The target is the UPF0301 protein HKN95_04390 from Actinomycetota.

Target sequence: MTDSLVGRLLMATPSLLDPNFYRTAVLMIEHDEEGSLGVVLNRPLDIPVADYLDDWETLVVEPPVVFAGGPVQQEVALAVGRGPQSEGDISALIIGDIQLIDLDLDPAAVPFEQIRVFSGYAAWGPGQLEAELEEEAWWIVECDQEDPFTADPQALWSTILKRQGGRLALFATLPDDPGLN

Starting nanobody binder, numbered sequentially along the chain: EVQLQASGGGLVQAGGSLRLSCAASGRTSLLGSAAWFRQAPGKEREFVTAINWQDGSTSYTDSVKGRFTISRDNAKNTVYLEMNSLKPEDTAVYYCATRFSGFRRNLLSPEGYDYWGQGTQVTVSS

Predicted starting complex, target first:
């Protein structure tokens, strides 16, 4: 329970009906005794990245829109990207070669090849995520290196669960309530 | 939420040196840029220098280039300003500031920064 969740995915279980997190996959980017922070990977917005960050446009993977990273501080822009990490970065590395990107950087000078941009983030206070895990609101799974850059966000939740096999794969095939969509 | 604690000011003769520190605490993992601004009596707060927390890239206002050096220590979440060859016109209250990255991109003015230290006085006597 005390191992770091940074770089892991939280998969909203079927019991998690909060509109902010229903059927979401959350990439954890911070996890310590003061709290946790993550970005929702599969909630694209109808907002092209180029409308606000046109100098970053050529690095943005399809679909080239801002994703809703979570309900907290939606004016904050976060990005994840792939590429070599420079030494001395404040907290860039998340998992493998995936790292948090500071959008104040000059995109012409960065080594990143592909990025995804998020508006806002998900946050948990001290002990809050642990309590939600005890209540079975989330499944913890490994993040594949393509997951944060998915070209098919609508299918991501089910794709990740199917990849797990066993009982989790069965939940991915259960119909949800389409009448409430 | 980020808190900034600035320190290191003081009285120095012209030609002397000072080093300012600005320690960040709170949600430091999201920090983008940090900057020093200064405000002389009767004047508006003006940009001095900035550094990017991630890659260490810097910018300086023309009047301090070659004399001032900004740096950061990410393990301590601290930004430093080394001020050399100080002149009486450098006398001011120095403020550190920082921000999370965002869709707002105005990094050379006070409006681009959300979190501010209390300021530290630098006085350069002739």
């Amino acid at each position: 329970m005390t191992d770091s969740l940074v770089g892991r995915l939280l998969m909203a279980t079927p019991s998690l009906l909060d509109p902010n997190f229903y059927r979401t996959a959350v990439l954890m980017i911070e996890h310590d005794e003061e709290g946790s922070l993550g970005v929702v990977l599969n909630r694209p917005l109808d907002i092209p990245v180029a409308d606000y960050l046109d100098d970053w446009e050529t690095l943005v993977v399809e679909p080239p829109v801002v994703f809703a990273g979570g309900p907290v501080q939606q004016e904050v822009a976060l990005a994840v990207g792939r590429g070599p990490q420079s030494e001395g970065d404040i907290s860039a590395l998340i998992i493998g070669d995936i790292q948090l990107i500071d959008l104040d950087l000059d995109p012409a000078a960065v080594p990143f090849e592909q990025i995804r941009v998020f508006s806002g983030y998900a946050a948990w206070g001290p002990g809050q995520l642990e309590a939600e895990l005890e209540e079975e609101a989330w499944w913890i799974v490994e993040c594949d290196q393509e997951d944060p850059f998915t070209a098919d966000p609508q299918a991501l939740w089910s794709t990740i669960l199917k990849r797990q096999g066993g009982r989790l794969a069965l939940f991915a095939t259960l119909p949800d309530d389409p009448g409430l969509n | 939420e980020v808190q900034l604690q600035a320190s290191g000011g003081g009285l120095v003769q012209a030609g002397g040196s000072l080093r300012l520190s600005c320690a960040a605490s709170g949600r430091t993992s999201l920090l983008g840029s940090a900057a020093w601004f200064r405000q002389a009596p009767g004047k508006e707060r003006e940009f001095v220098t900035a550094i990017n927390w991630q890659d260490g890239s810097t910018s300086y206002t023309d009047s301090v280039k070659g004399r001032f050096t900004i740096s950061r220590d990410n393990a301590k979440n601290t930004v430093y300003l080394e001020m050399n060859s100080l002149k009486p016109e450098d006398t001011a209250v120095y403020y550190c500031a920082t921000r999370f990255s965002g869709f707002r991109r105005n990094l050379l003015s006070p409006e681009g920064y959300d979190y501010w230290g209390q300021g530290t006085q630098v006085t350069v006597s002739s």

All structures and binding outcomes below come from computational prediction, not measurement.

## Trial 1

Within the binder, Gln54→Asn + Asp114→Ser greatly increases predicted affinity. In CDR2, Gln54 lies against target Asp89, Asp102 and Leu105, hydrogen bonding to the backbone of Leu100 and Asp102. The shorter Asn54 rests on target Ile90 and hydrogen bonds to Asp102. Position 114 in CDR3 makes no lasting contact, though removing its negative charge may suit this acidic target. Neither replacement can be credited alone, and both enter the incumbent, the best design so far.

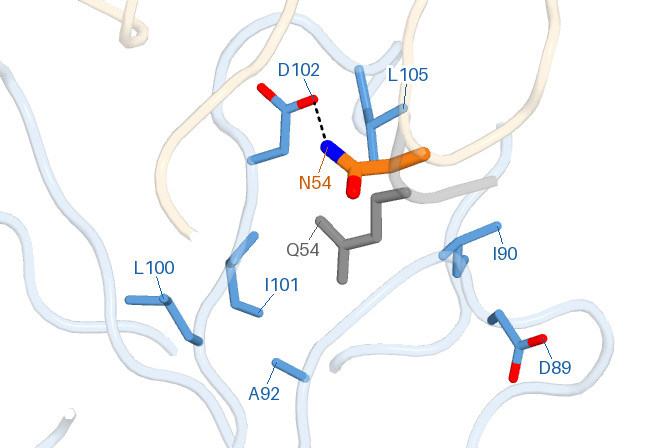
Gln54→Asn near target Ile90, Asp102 and Leu105, with the old side chain gray, the new one orange and target residues blue. Only one of the repeated predictions is pictured each time, with dashes for its possible hydrogen bonds; some don't hold up in repeat predictions, and the text doesn't count them.

## Trial 2

The Gly32→Asp + Ser101→Arg variant is predicted to be far less able to bind than the incumbent. The model cannot place it reliably, so its contacts are unknown. Asp32 in CDR1 would bring negative charge beside target Asp102 and Asp104. Arginine may crowd the CDR3 site where Ser101 hydrogen bonds to the backbone of target Ala77.

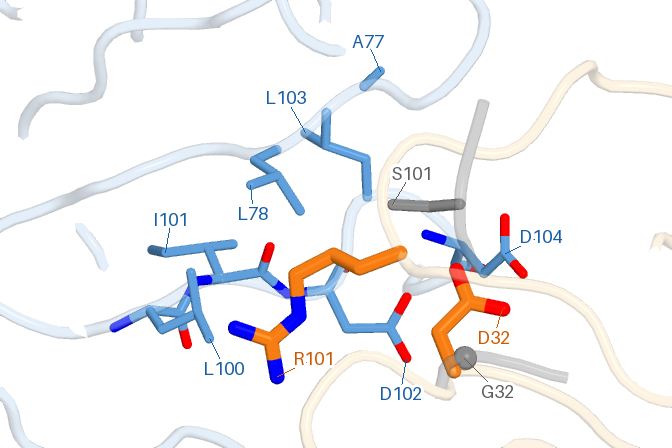
Ser101→Arg + Gly32→Asp, overlaid on the earlier pose near target Ala77, Asp102 and Asp104.

## Trial 3

Given Ser33→Thr + Gly102→Asp, the model expects improved binding. Thr33 in CDR1 preserves serine's hydrogen bonds to target Asp104. Binder Asp102 in CDR3 only grazes target Glu75, Val76 and Ala77, much as glycine does, while binder Phe103 gains contact with Val76. These small shifts do not clearly explain the gain. Both replacements are kept.

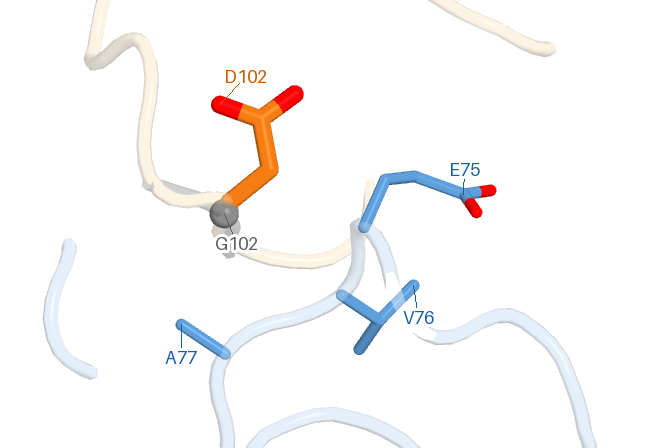
Gly102→Asp beside target Glu75, Val76 and Ala77.

## Trial 4

Predicted binding after Ser29→Asp + Gly32→Ile deteriorates sharply, with no dependable placement on the target. Ser29 in CDR1 hydrogen bonds to target Glu30, which would probably repel an aspartate. Ile32 would put a bulky nonpolar group beside target Asp102 and Asp104.

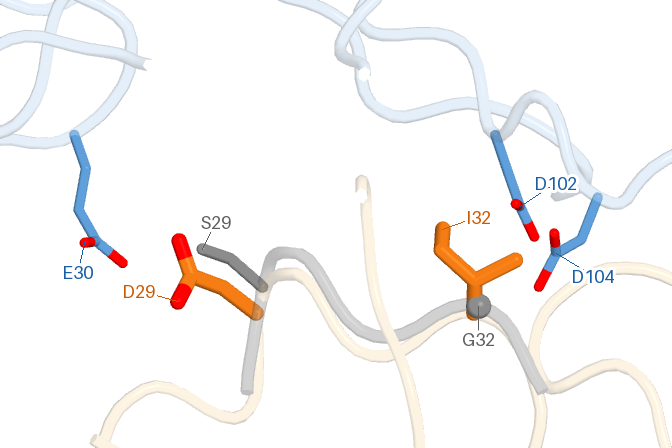
Gly32→Ile + Ser29→Asp, overlaid on the earlier pose near target Glu30, Asp102 and Asp104.

## Trial 5

The binder bearing Ser101→Glu + Phe103→Pro is expected to stick far less well than the incumbent, and its position is unresolved. Phe103 in CDR3 fills a largely hydrophobic site that includes target Tyr52, Leu53, Val66, Ala77 and Val117. Proline would probably leave much of it empty, while Glu101 would add bulk and charge near target Leu103.

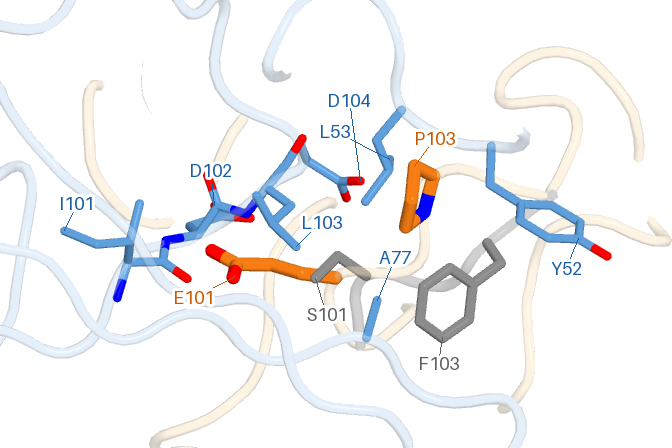
Phe103→Pro + Ser101→Glu, overlaid on the earlier pose near target Tyr52, Leu53, Ala77 and Leu103.

## Trial 6

For the Asp55→Glu + Arg105→Tyr variant, modelled binding is much worse, and no reliable complex emerges. Binder Arg105 in CDR3 touches target Leu53 and forms a salt bridge with target Asp55, which neutral tyrosine cannot reproduce. Binder Asp55 in CDR2 rests on target Leu105, and the effect of lengthening it is unclear.

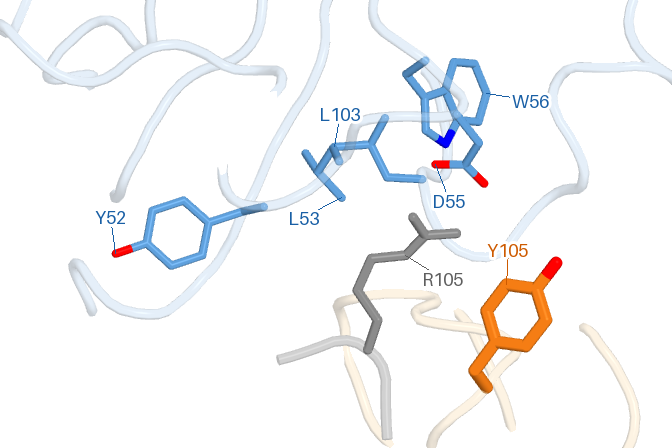
Arg105→Tyr, overlaid on the earlier pose near target Leu53 and Asp55.

## Trial 7

Arg27→Leu + Leu30→Met + Phe100→Leu greatly decreases the binder's predicted affinity. In CDR1, Leu27 still touches target Leu37 but loses arginine's salt bridge to Glu30, and Met30 trades target Tyr121 for Leu100. In CDR3, Leu100 retains target Val76 but loses Gln73. The missing charge pair is a plausible cause, though it is not isolated.

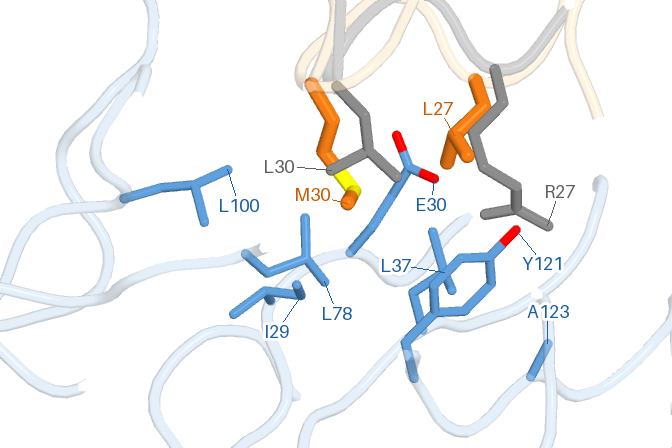
Leu30→Met + Arg27→Leu near target Glu30, Leu37, Leu100 and Tyr121.

## Trial 8

Gly32→Arg + Phe103→Arg + Arg105→Phe is predicted to leave the binder far less able to bind. Its placement is uncertain. Arg103 would put a charge in the hydrophobic site, Phe105 cannot pair with target Asp55, and Arg32 may be too large despite its complementary charge.

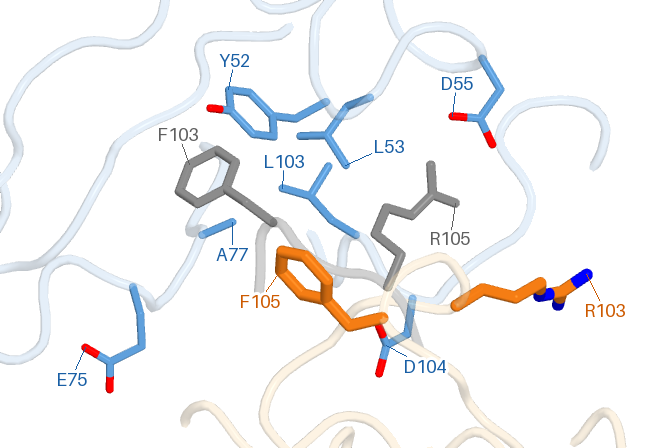
Phe103→Arg + Arg105→Phe, overlaid on the earlier pose near target Tyr52, Leu53 and Asp55.

## Trial 9

With Arg27→Glu + Leu31→Ile + Leu107→Pro, the model expects greatly diminished binding and settles on no clear arrangement. Glu27 would face a like charge at target Glu30. Binder Leu31 and Leu107 only brush target Asp102 and Asp104 respectively, though proline could distort CDR3.

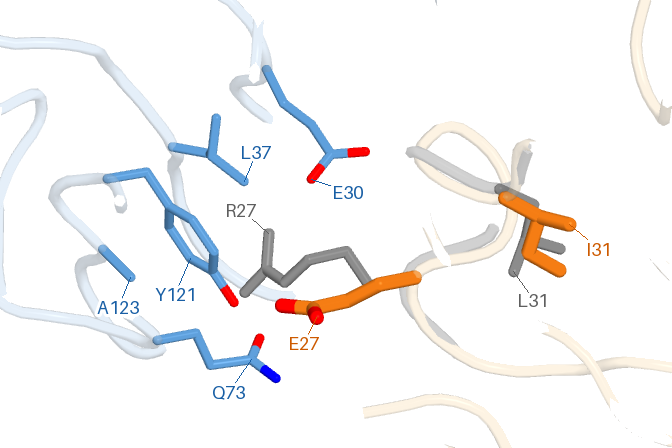
Arg27→Glu + Leu31→Ile, overlaid on the earlier pose near target Glu30, Leu37 and Tyr121.

## Trial 10

Computed binding after Gly32→Ser + Gly112→Ser + Tyr115→Phe improves. Where glycine hardly makes contact, Ser32 hydrogen bonds to both target Asp102 and Asp104. In CDR3, position 112 remains without lasting contact, and Phe115 gives up tyrosine's hydrogen bond to target Gln73. Binder Arg105 switches its salt bridge from target Asp55 to Asp104. The small hydroxyl at 32 is a likely contributor, but is not tested alone. All three replacements join the incumbent.

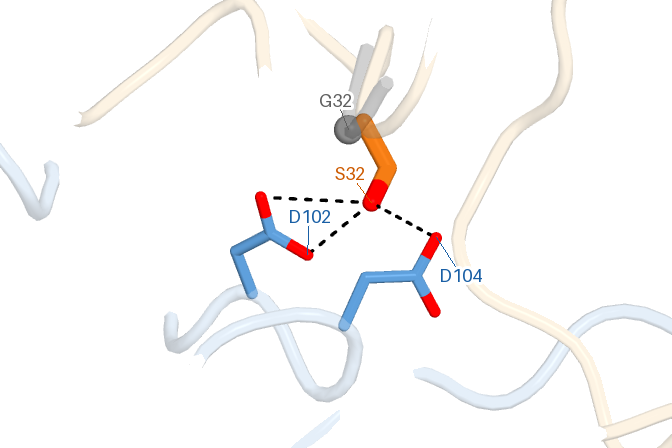
Gly32→Ser beside target Asp102 and Asp104.

## Trial 11

The binder bearing Ser29→Thr + Ser32→Thr + Arg105→Tyr is predicted to stick less well than the incumbent. Thr29 keeps the hydrogen bond to target Glu30, while Thr32 keeps the one to Asp104 but loses that to target Asp102. Tyr105 makes no persistent contact, forfeiting arginine's salt bridge and its hydrogen bond to the backbone of target Leu103. Either position's losses could explain the decline.

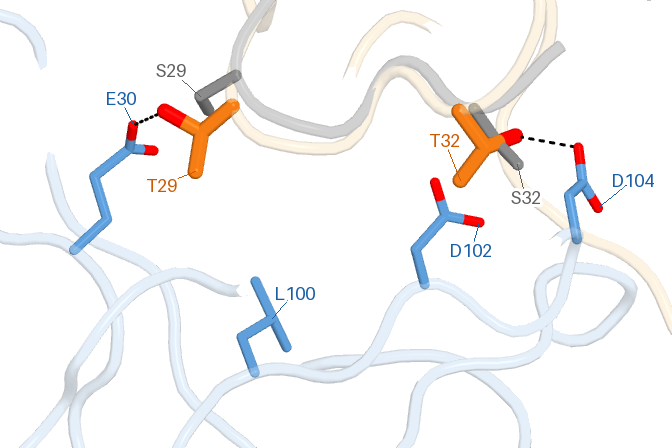
Ser32→Thr + Ser29→Thr near target Glu30, Asp102 and Asp104.

## Trial 12

The Asn54→Leu + Asp55→Ile variant binds worse in the model. Both new side chains touch target Ile90, and Ile55 retains Leu105, but Leu54 cannot hydrogen bond to target Asp102. Added hydrophobic contact apparently fails to compensate. Binder Ser101 and Phe103 also each lose a hydrogen bond to the target backbone.

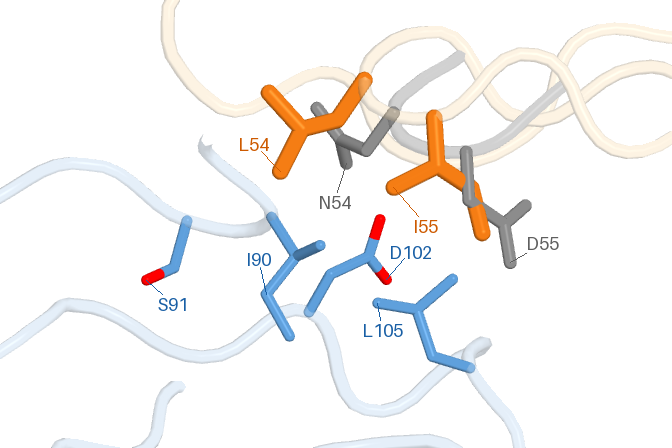
Asn54→Leu + Asp55→Ile near target Ile90, Asp102 and Leu105.

## Trial 13

Within the binder, Arg27→Trp + Ser32→Glu + Arg99→Asn greatly lowers predicted affinity, leaving no trustworthy binding geometry. Arg27 and the CDR3 residue Arg99 supply salt bridges to target Glu30 and Asp104 respectively. Removing both while placing Glu32 beside two target aspartates probably spoils the charge match.

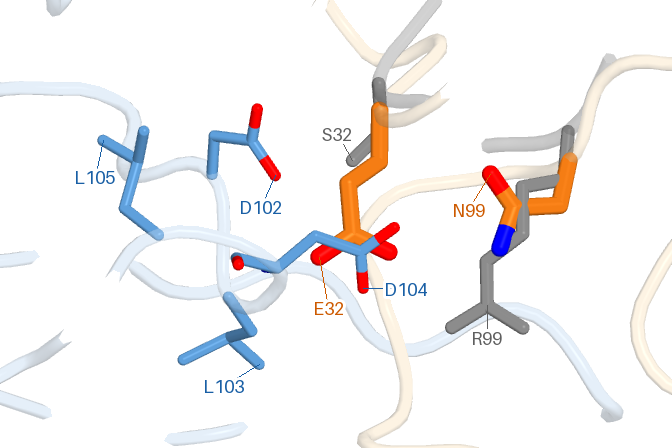
Ser32→Glu + Arg99→Asn, overlaid on the earlier pose near target Asp102 and Asp104.

## Trial 14

The Arg99→Tyr + Asp102→Met + Arg104→Tyr variant is expected to be much less able to bind. Tyr99 exchanges the salt bridge to target Asp104 for a hydrogen bond. Met102 touches target Glu75 as aspartate does, and Tyr104 loses arginine's faint contact with that residue. Losing two positive charges near an acidic surface may account for the drop.

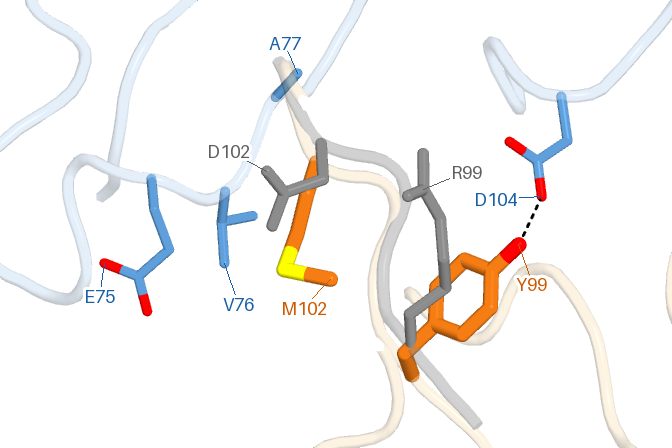
Asp102→Met + Arg99→Tyr near target Glu75 and Asp104.

## Trial 15

Given Ser101→Val + Leu107→Tyr, the model expects much weaker binding. Val101 preserves backbone pairing with target Ala77 but lacks the hydroxyl for serine's additional hydrogen bond. Tyr107 loses leucine's contact with target Asp104, and binder Arg105 swings from Asp104 back to target Asp55. Both replacements may contribute.

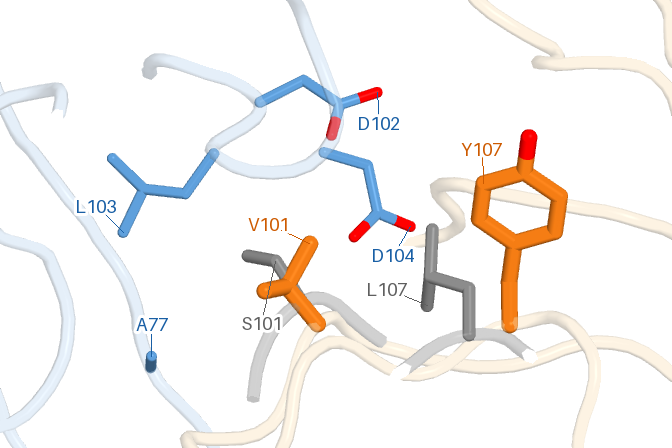
Ser101→Val + Leu107→Tyr near target Ala77, Leu103 and Asp104.

## Trial 16

Predicted binding after Leu30→Arg + Thr33→Glu + Leu107→Tyr deteriorates greatly. Arg30 gains a salt bridge to target Glu30, where leucine makes only light hydrophobic contacts. However, Glu33 replaces a hydrogen bond to target Asp104 with a close like charge, and Tyr107 again loses contact. These costs appear to outweigh any benefit from the new bridge.

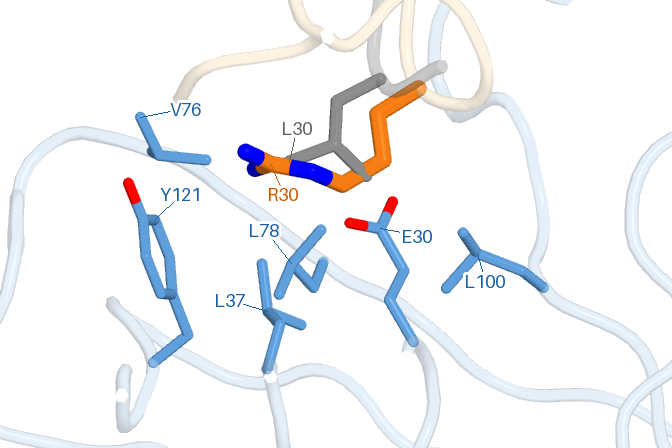
Leu30→Arg near target Glu30, Leu100 and Tyr121.

## Final design and target preferences

The best design, from trial 10, carries Gly32→Ser + Ser33→Thr + Gln54→Asn + Gly102→Asp + Gly112→Ser + Asp114→Ser + Tyr115→Phe. It is predicted to bind far better than the start, with a confidently modelled interface.

Final sequence: EVQLQASGGGLVQAGGSLRLSCAASGRTSLLSTAAWFRQAPGKEREFVTAINWNDGSTSYTDSVKGRFTISRDNAKNTVYLEMNSLKPEDTAVYYCATRFSDFRRNLLSPESYSFWGQGTQVTVSS

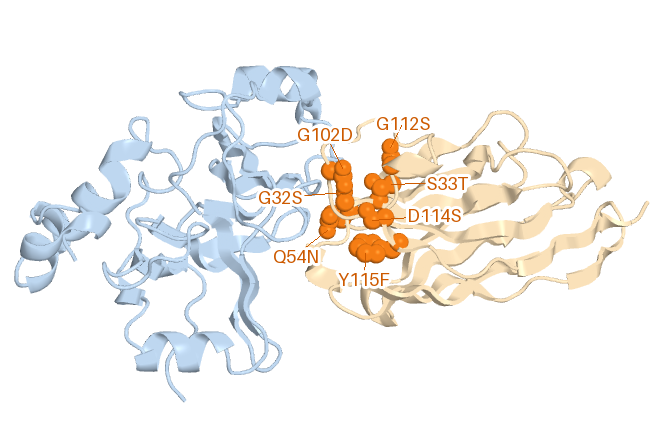
The final complex, with the target pale blue, the binder pale orange and side chains that differ from the start as orange spheres.

Because every trial combines replacements, preferences at single positions are inferences. The predictions favor meeting the target's acidic residues with positive charges and compact hydrogen bond donors. Binder Arg27 and Ser29 engage target Glu30. Binder Ser32, Thr33, Asn52 and Asn54 hydrogen bond to the target's Asp102 and Asp104 patch, while Arg99 and Arg105 form salt bridges with Asp104.

The predictions also favor a small hydroxyl at binder position 101, against the backbone of target Ala77, and an aromatic ring at 103, in the hydrophobic site around target Tyr52, Leu53 and Val66. Binder Phe100 and Leu107 add smaller packing contacts. They disfavor acidic side chains at binder positions 27, 29, 32 and 33, bulk at 32 or 101, a nonpolar pair at 54 and 55, and loss of Phe103 or the salt-bridging arginines.